Designing a minibinder for the PGDYG protein

A leucine sits on a loop of the PGDYG protein from Burkholderiales, with a glutamate as its next neighbor. The site around this greasy and acidic pair includes other loops, several strands and a stretch of helix. Our binder for it has 68 residues.

Target sequence, possibly one domain of the protein: MSDELSMPDLARNPDACRVMKRPVPVAVRFADSDGTCETLEGPVRFRAGDAIVTGTLNEQWPVARDRFDETYERVTEGIYRKRPVVAYALRLKSPVSVRVGAQRDVLEGQPGDWLIQYDEGEYGVVDPEVFARVYKRADEPGEPDAAAK

Starting binder: MIRELKWYRKNGILYIKVVDDKDREKELKFNLEDLRRYREEGDYEALLYRIYRKFKKDGFNILPYLFQ

Modelled complex:
């Protein structure tokens, strides 16, 4: 039987560390007219002025313009990246089940996986290969909210 | 190494086909109803991770194509 956790607060766990996603530049165009994007999960409508982001699967998804302006920053013409958000990460030493909300939504992790808390009630579990590629410690040079400075 | 990845949707099923640098091919199906998540935000990254894990189980590493 694996360990069970219910809505763990990683900010108070002494074994957790502060992390952030590595900035990944993406191609963005702004829509000239209303339309529909074919995303991985289905068609999504957008309005003129919305940002159309292209991912590495050549998939596209729209972001409402005001939300885009709040959450992305420009790298160069036509290339943007999400503004960094600090999260807390804990490397699992044993099999774990994590309950993540009022209902029985459960995340499972294996030894070596990382449990990540993005916000109250928002969690993810990723394997060590994904963690190494996607995340870095928030105390690294150039991190905008480095608690360990 | 994956040199090509294509996807399409049909009848609530997401199909993803990959071709590696040795011309081996694999197509996997993902039932979008089974991929539904309890939480309203962050669901897209959970979908990408499940896709990554299913291909990894079959010996195809598509990590460079995911997680942005």
């Amino acid at each position: 039987m694996s360990d069970e956790l219910s809505m763990p607060d990683l900010a108070r766990n002494p074994d957790a560390c502060r992390v952030m996603k590595r900035p990944v530049p993406v191609a963005v165009r702004f829509a000239d007219s209303d339309g529909t994007c074919e995303t991985l999960e289905g068609p999504v409508r957008f309005r003129a002025g919305d940002a159309i982001v292209t991912g590495t699967l050549n998939e596209q998804w729209p972001v409402a313009r005001d939300r885009f302006d709040e959450t992305y920053e420009r790298v160069t013409e036509g290339i943007y990246r999400k503004r960094p958000v600090v999260a807390y990460a804990l490397r699992l030493k044993s099999p774990v089940s994590v309950r993540v909300g009022a209902q029985r939504d459960v995340l499972e992790g294996q030894p070596g996986d990382w449990l990540i808390q993005y916000d109250e009630g928002e969690y993810g579990v990723v394997d060590p290969e994904v963690f190494a590629r996607v995340y870095k410690r928030a105390d690294e040079p150039g991190e905008p909210d480095a608690a360990a400075k | 190494m994956i040199r090509e990845l294509k996807w399409y949707r049909k009848n609530g099923i997401l199909y993803i086909k990959v071709v590696d640098d040795k011309d081996r091919e694999k197509e996997l199906k993902f039932n979008l109803e089974d991929l539904r998540r309890y939480r309203e935000e962050g669901d897209y990254e959970a979908l990408l991770y499940r896709i990554y894990r299913k291909f990894k189980k079959d010996g195809f590493n598509i990590l460079p194509y995911l997680f942005q």

All structures and outcomes here are computed, not measured, and real binding may differ. Each candidate carries substitutions in the binder and is compared with the reference, the best design up to that point.

1. Q: What does Trp7→Arg do on the binder's first strand? A: The candidate scores far below the reference. Trp7 lies against the target's Thr39, Leu40 and Glu59 and hydrogen-bonds to the backbone of Leu57. With arginine, no reliable bound arrangement emerges. Arginine can donate hydrogen bonds too, so the broad ring is probably what is missed.

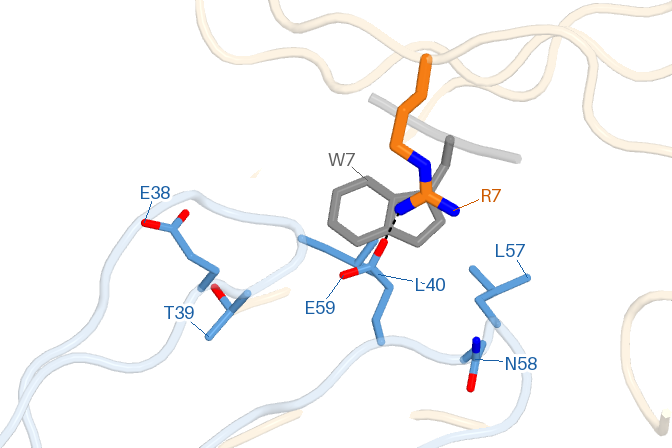
Trp7→Arg near target Thr39, Leu40, Leu57 and Glu59, with the old side chain gray, the new one orange and target residues blue. Only one of the repeated predictions is pictured each time, with dashes for its possible hydrogen bonds; the text follows the consensus of the predictions, so the two can differ.

2. Q: How does Leu48→Phe fare in the binder's helix? A: Predicted binding is stronger, and this becomes the reference. Leucine only grazes the target's Leu40, whereas phenylalanine rests against Leu40, Leu57 and Glu59, plausibly filling spare room between them. The binder also shifts: its Trp7 gains packing with target Leu57, while its Arg9 loses a salt bridge to target Glu38.

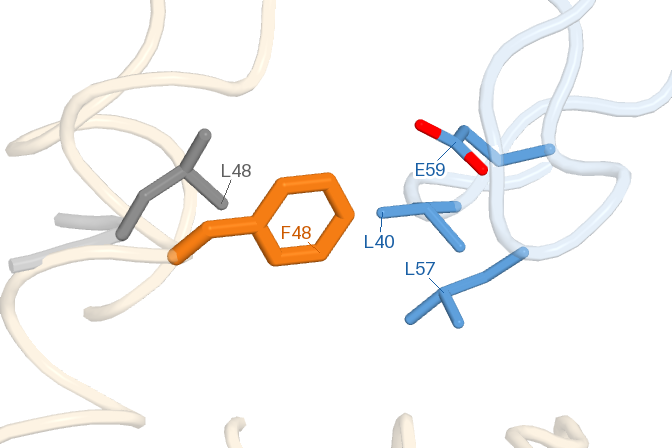
Leu48→Phe beside target Leu40, Leu57 and Glu59.

3. Q: What about Leu5→Glu on the first strand, with Leu63→Glu in a loop? A: The predicted effect is strongly negative. Binder Leu5 covers target Leu57, and binder Leu63 leans on target Glu129, Val130 and Arg133. With the glutamates, the model finds no convincing complex. Charges are likely unwelcome against these hydrophobic residues, though either substitution could be responsible.

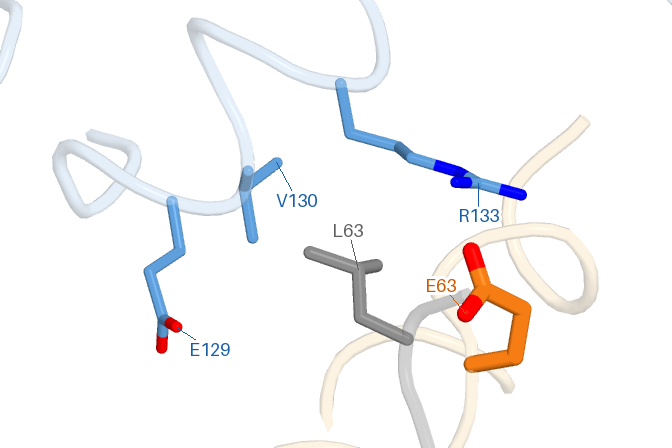
Leu63→Glu laid onto the earlier design's pose, by target Glu129, Val130 and Arg133.

4. Q: What happens with Phe67→Val, near the binder's C-terminus? A: Predicted affinity is much lower. Phe67 meets Val134 on the target's helix, and the valine candidate has no dependable placement. Both side chains are hydrophobic, which suggests that size and reach matter here.

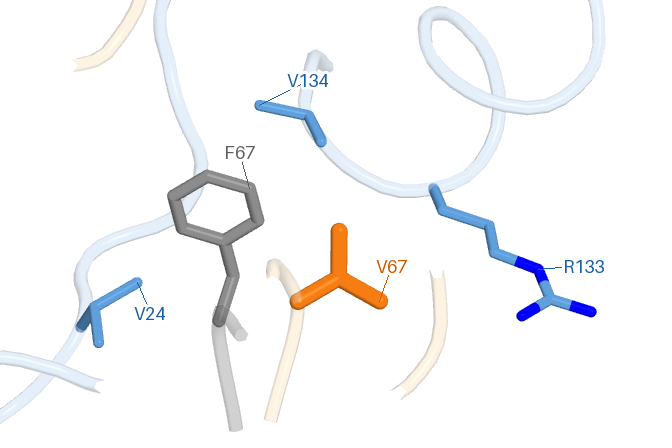
Phe67→Val with target Val24, Arg133 and Val134.

5. Q: How does Tyr52→Trp play out in the helix? A: It scores far below the reference. Tyrosine hydrogen-bonds to target Asp127 and sits against Asp127 and Val130. Tryptophan keeps the packing without the hydrogen bond, and binder Trp7 loses its packing on target Leu57. In this reference, the larger ring seems to give up a useful bond for no new contact.

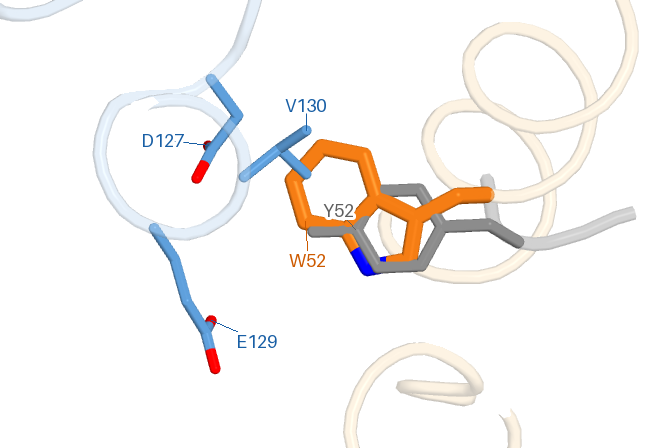
Tyr52→Trp next to target Asp127, Glu129 and Val130.

6. Q: What comes of Tyr49→Gln in the helix, together with Leu63→Phe? A: Predicted binding is stronger, and both substitutions enter the reference. Tyr49 touches only target Val130. Glutamine keeps that contact, adds Val126 and Asp127, and hydrogen-bonds to the backbone of Val125 and Asp127, a job that suits a flexible amide. Binder Phe63 meets the same target residues as leucine: Glu129, Val130 and Arg133. Elsewhere, binder Asp43 gains a salt bridge to target Lys21. The credit cannot be divided between the substitutions.

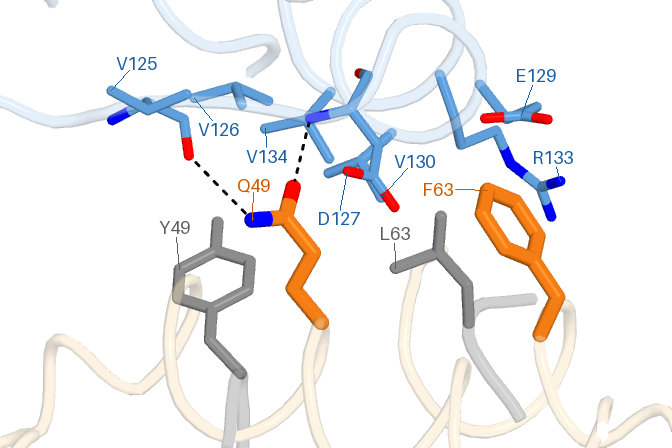
Tyr49→Gln and Leu63→Phe along target Val125, Val126, Asp127, Glu129, Val130 and Arg133.

7. Q: What is the effect of Glu45→Asp in the helix? A: Predicted binding is much weaker. Glutamate forms a salt bridge with target Lys21 and both touches and hydrogen-bonds to target Tyr135. Aspartate, one carbon shorter, holds Lys21 but loses Tyr135, and binder Gln49 lets go of the backbone of target Val125. The charge is unchanged, so length appears to matter.

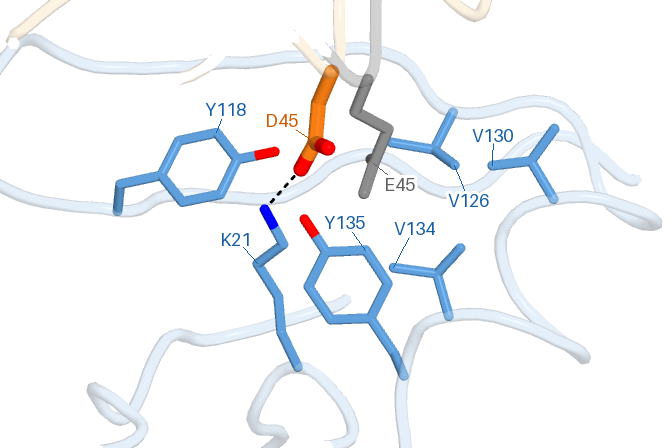
Glu45→Asp with target Lys21 and Tyr135.

8. Q: And Gln49→Glu? A: This candidate scores far below the reference. Glutamate retains a hydrogen bond to the backbone of target Asp127 but loses the one to Val125, along with the Val130 contact. Despite its similar shape, it lacks glutamine's donor group and brings a negative charge close to Asp127. Both differences probably count against it.

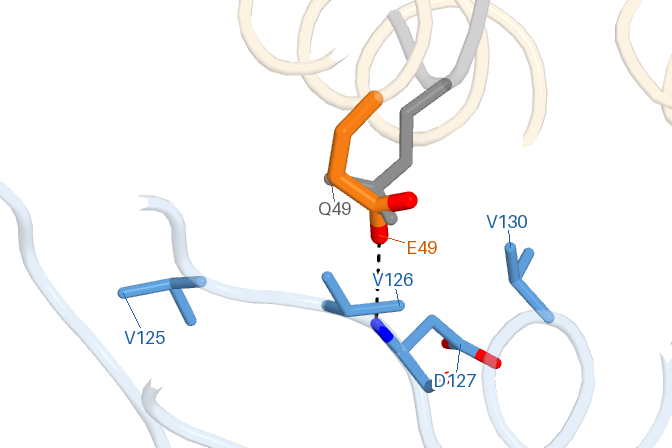
Gln49→Glu among target Val125, Val126, Asp127 and Val130.

9. Q: What does Asp43→Tyr do in the loop before the helix? A: Predicted affinity is lower. The aspartate's salt bridge to target Lys21 disappears, and tyrosine merely brushes target Glu41. Next door, binder Tyr44 loses contact with target Glu41 and Glu59. The ring apparently offers little in exchange for the charge pair.

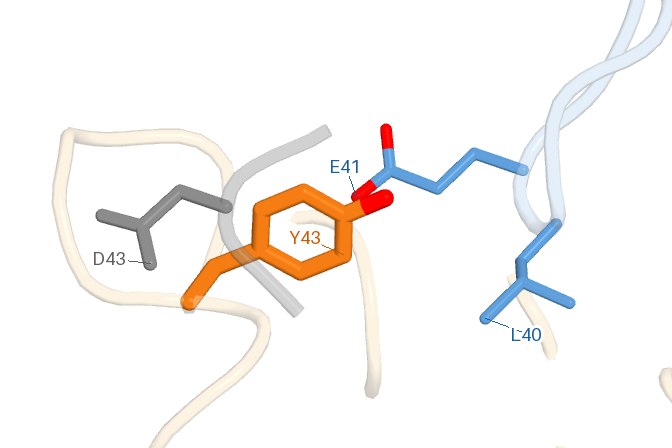
Asp43→Tyr near target Leu40 and Glu41, with the old binder laid onto the new pose.

10. Q: How does Tyr52→Trp fare in the current reference? A: The predicted effect is positive, and Trp52 is carried forward. With Gln49 and Phe63 in the binder, Tyr52 has no hydrogen bond to target Asp127 and hardly reaches it or Glu129. Tryptophan lies against both, plus Val130, and binder Glu41 gains a salt bridge to target Arg67. The likely difference from candidate 5 is that tyrosine now has little to lose. A substitution's value can depend on its neighbors.

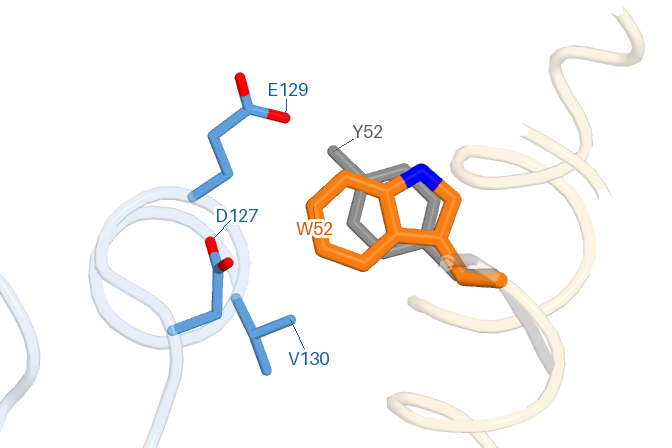
Tyr52→Trp with target Asp127, Glu129 and Val130.

11. Q: What about Trp7→Arg combined with Phe63→Lys? A: Predicted binding is far weaker, and no credible complex forms. The binder gives up the ring against target Thr39, Leu40 and Glu59 as well as the ring against Glu129, Val130 and Arg133. Trp7→Arg alone causes a similar collapse in candidate 1, so this says little about lysine at 63.

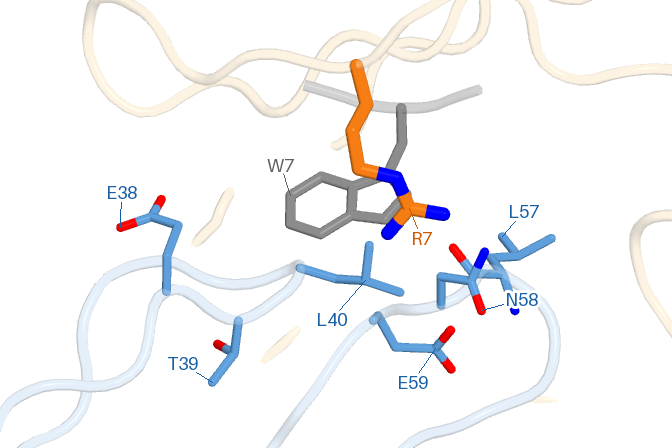
Trp7→Arg laid onto the earlier design's pose, near target Thr39, Leu40, Leu57 and Glu59.

12. Q: What happens with Phe67→Lys? A: It scores far below the reference. Phe67 now covers target Val130 and Val134, while its backbone hydrogen-bonds to Arg133. With lysine, the binder's position becomes uncertain. As with valine, losing a large hydrophobic face is the probable cause.

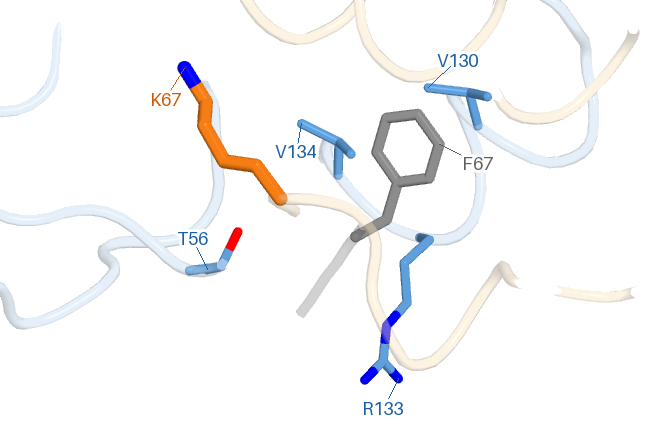
Phe67→Lys laid onto the earlier design's pose, by target Val130, Arg133 and Val134.

13. Q: How does Leu47→Ser turn out in the helix? A: Predicted affinity is much lower. Binder Leu47 nestles against target Leu40, and with serine the model cannot settle on a complex. A small polar side chain would cover that leucine poorly and might also destabilize the binder's helix.

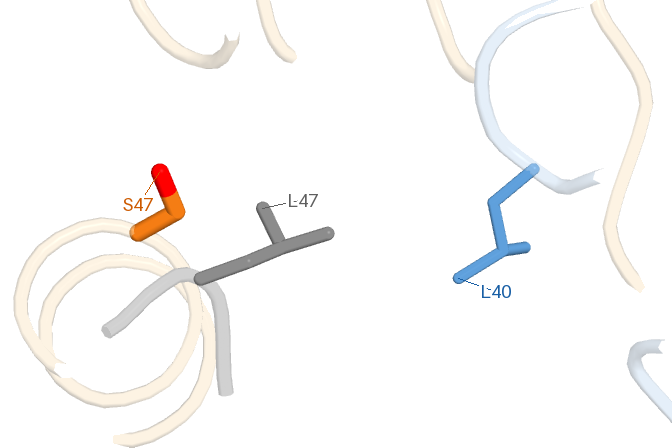
Leu47→Ser opposite target Leu40.

14. Q: What do Glu40→Tyr and Gly42→Trp do in the loop before the helix? A: The candidate scores about level with the reference, which is retained. Binder position 40 trades salt bridges with target Arg67 and Lys82 for contact with Glu122. Glycine scarcely meets target Trp61, whereas tryptophan spreads over Thr39, Val44, Trp61 and Pro62 and hydrogen-bonds to the Pro62 backbone. Meanwhile binder Tyr44 loses target Trp61, and binder Phe48 loses target Leu40. Gains and losses may cancel.

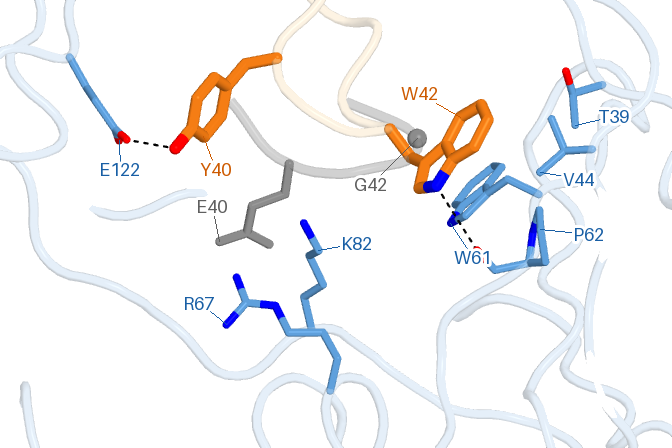
Gly42→Trp and Glu40→Tyr with target Thr39, Val44, Trp61, Pro62, Arg67, Lys82 and Glu122.

15. Q: What follows from Arg37→Gln and Phe63→Tyr, both in loops? A: The predicted effect is strongly negative. Binder Arg37 forms a salt bridge with target Glu41, while the neutral glutamine touches Gly124 instead. Binder Tyr63 stays against target Glu129 and Arg133 and adds a hydrogen bond to the Glu129 backbone, but leaves Val130. The lost charge pair, the lost hydrophobic contact or both could explain the drop.

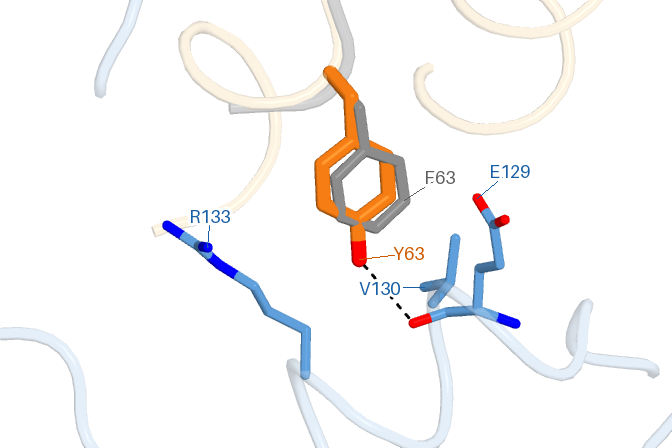
Phe63→Tyr beside target Glu129, Val130 and Arg133.

16. Q: What does Phe48→Leu do? A: Predicted binding is weaker. Phenylalanine presses on target Leu40 and Leu57, but leucine only skims Thr56 and Leu57. Binder Asp43 also loses its salt bridge to target Lys21, which pairs with binder Glu41 instead. The result mirrors candidate 2 and supports the idea that this space suits the larger side chain.

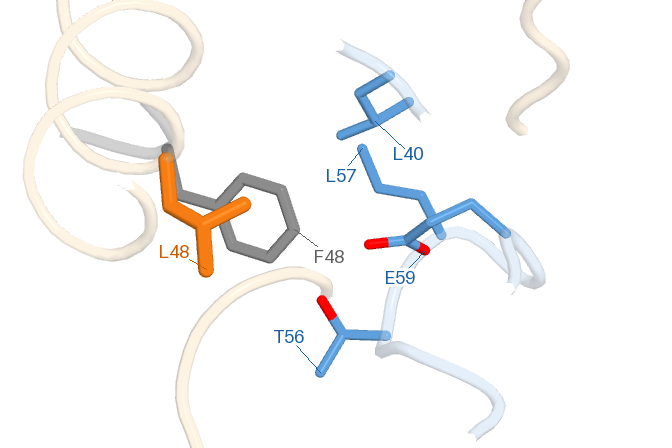
Phe48→Leu among target Leu40, Thr56, Leu57 and Glu59.

17. Q: How about Arg9→Lys on the first strand, with Phe67→Met? A: The pair scores far below the reference. Like arginine, lysine hydrogen-bonds to the backbone of target Leu40. It also reaches the Thr39 backbone, and packs against Leu40 in place of Glu41 and Gly42. Binder Met67 keeps target Val130 but loses Val134 and the backbone hydrogen bond to Arg133. Earlier results at 67 make methionine a suspect, although lysine may contribute.

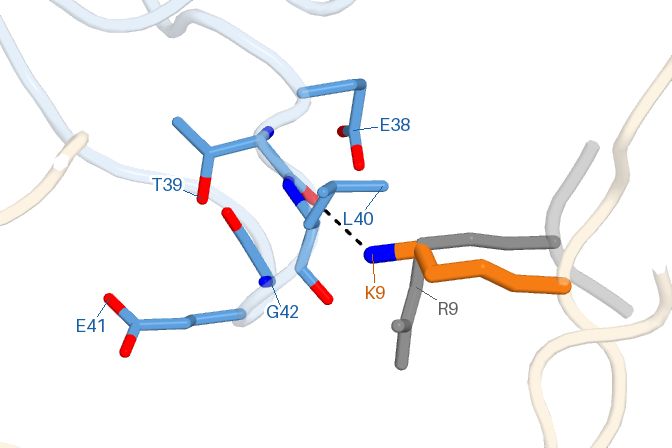
Arg9→Lys by target Thr39, Leu40, Glu41 and Gly42.

18. Q: What is the effect of Glu41→Met in the binder's loop? A: Predicted affinity is essentially unchanged, and the reference stays. The salt bridge to target Arg67 gives way to packing against the target's Thr39, Glu41 and Trp61, and binder Tyr44 gains a hydrogen bond to target Glu41. The two sets of contacts seem to be worth about the same.

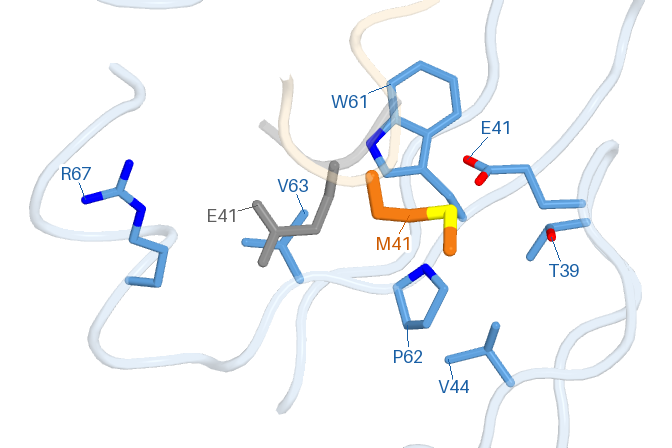
Binder Glu41→Met with target Thr39, Glu41, Trp61 and Arg67.

19. Q: What happens with Gln49→Val? A: Predicted binding is much weaker, with no trustworthy bound arrangement. Valine's short, nonpolar side chain cannot reproduce glutamine's hydrogen bonds to the backbone of target Val125 and Asp127. Taken with the glutamate result, this suggests a preference for a long, neutral, polar side chain.

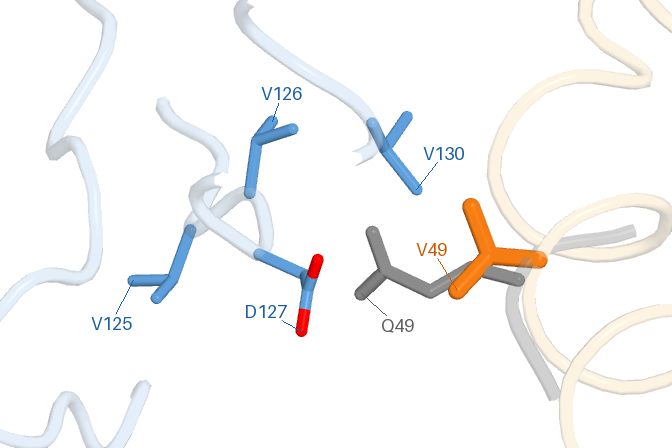
Gln49→Val facing target Val125, Val126, Asp127 and Val130.

The best design overall is candidate 10, which carries Leu48→Phe, Tyr49→Gln, Tyr52→Trp and Leu63→Phe. It scores far above the starting binder, and its interface is predicted with confidence.

Final binder: MIRELKWYRKNGILYIKVVDDKDREKELKFNLEDLRRYREEGDYEALFQRIWRKFKKDGFNIFPYLFQ

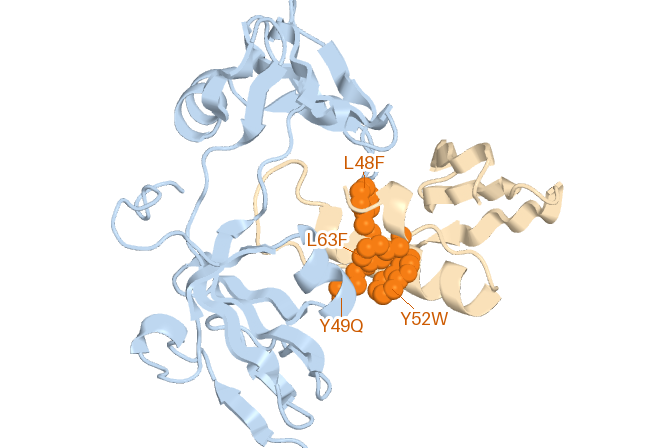
The final complex, with the target pale blue, the binder pale orange and side chains that differ from the start as orange spheres.

So what does this target want? The predictions favor hydrophobic cover on two patches. Target Leu40 and Leu57 take binder Trp7, Leu47 and Phe48, with Leu5 alongside. Target Val130 and Val134 take binder Phe67, joined at Val130 by Phe63 and Trp52. Tryptophan at 52 is favored only in the design that already has Gln49 and Phe63.

Among polar contacts, the predictions favor binder Gln49 against the backbone of target Val125 and Asp127, Glu45 with enough length for both target Lys21 and Tyr135, and Asp43 paired with Lys21. Binder positions 40 to 42 look more tolerant, though the extra packing tried there brings no predicted gain.

The predictions argue against shrinking or charging the side chains on the hydrophobic patches, shortening binder Glu45, or putting an acid at binder position 49, close to the target's Asp127.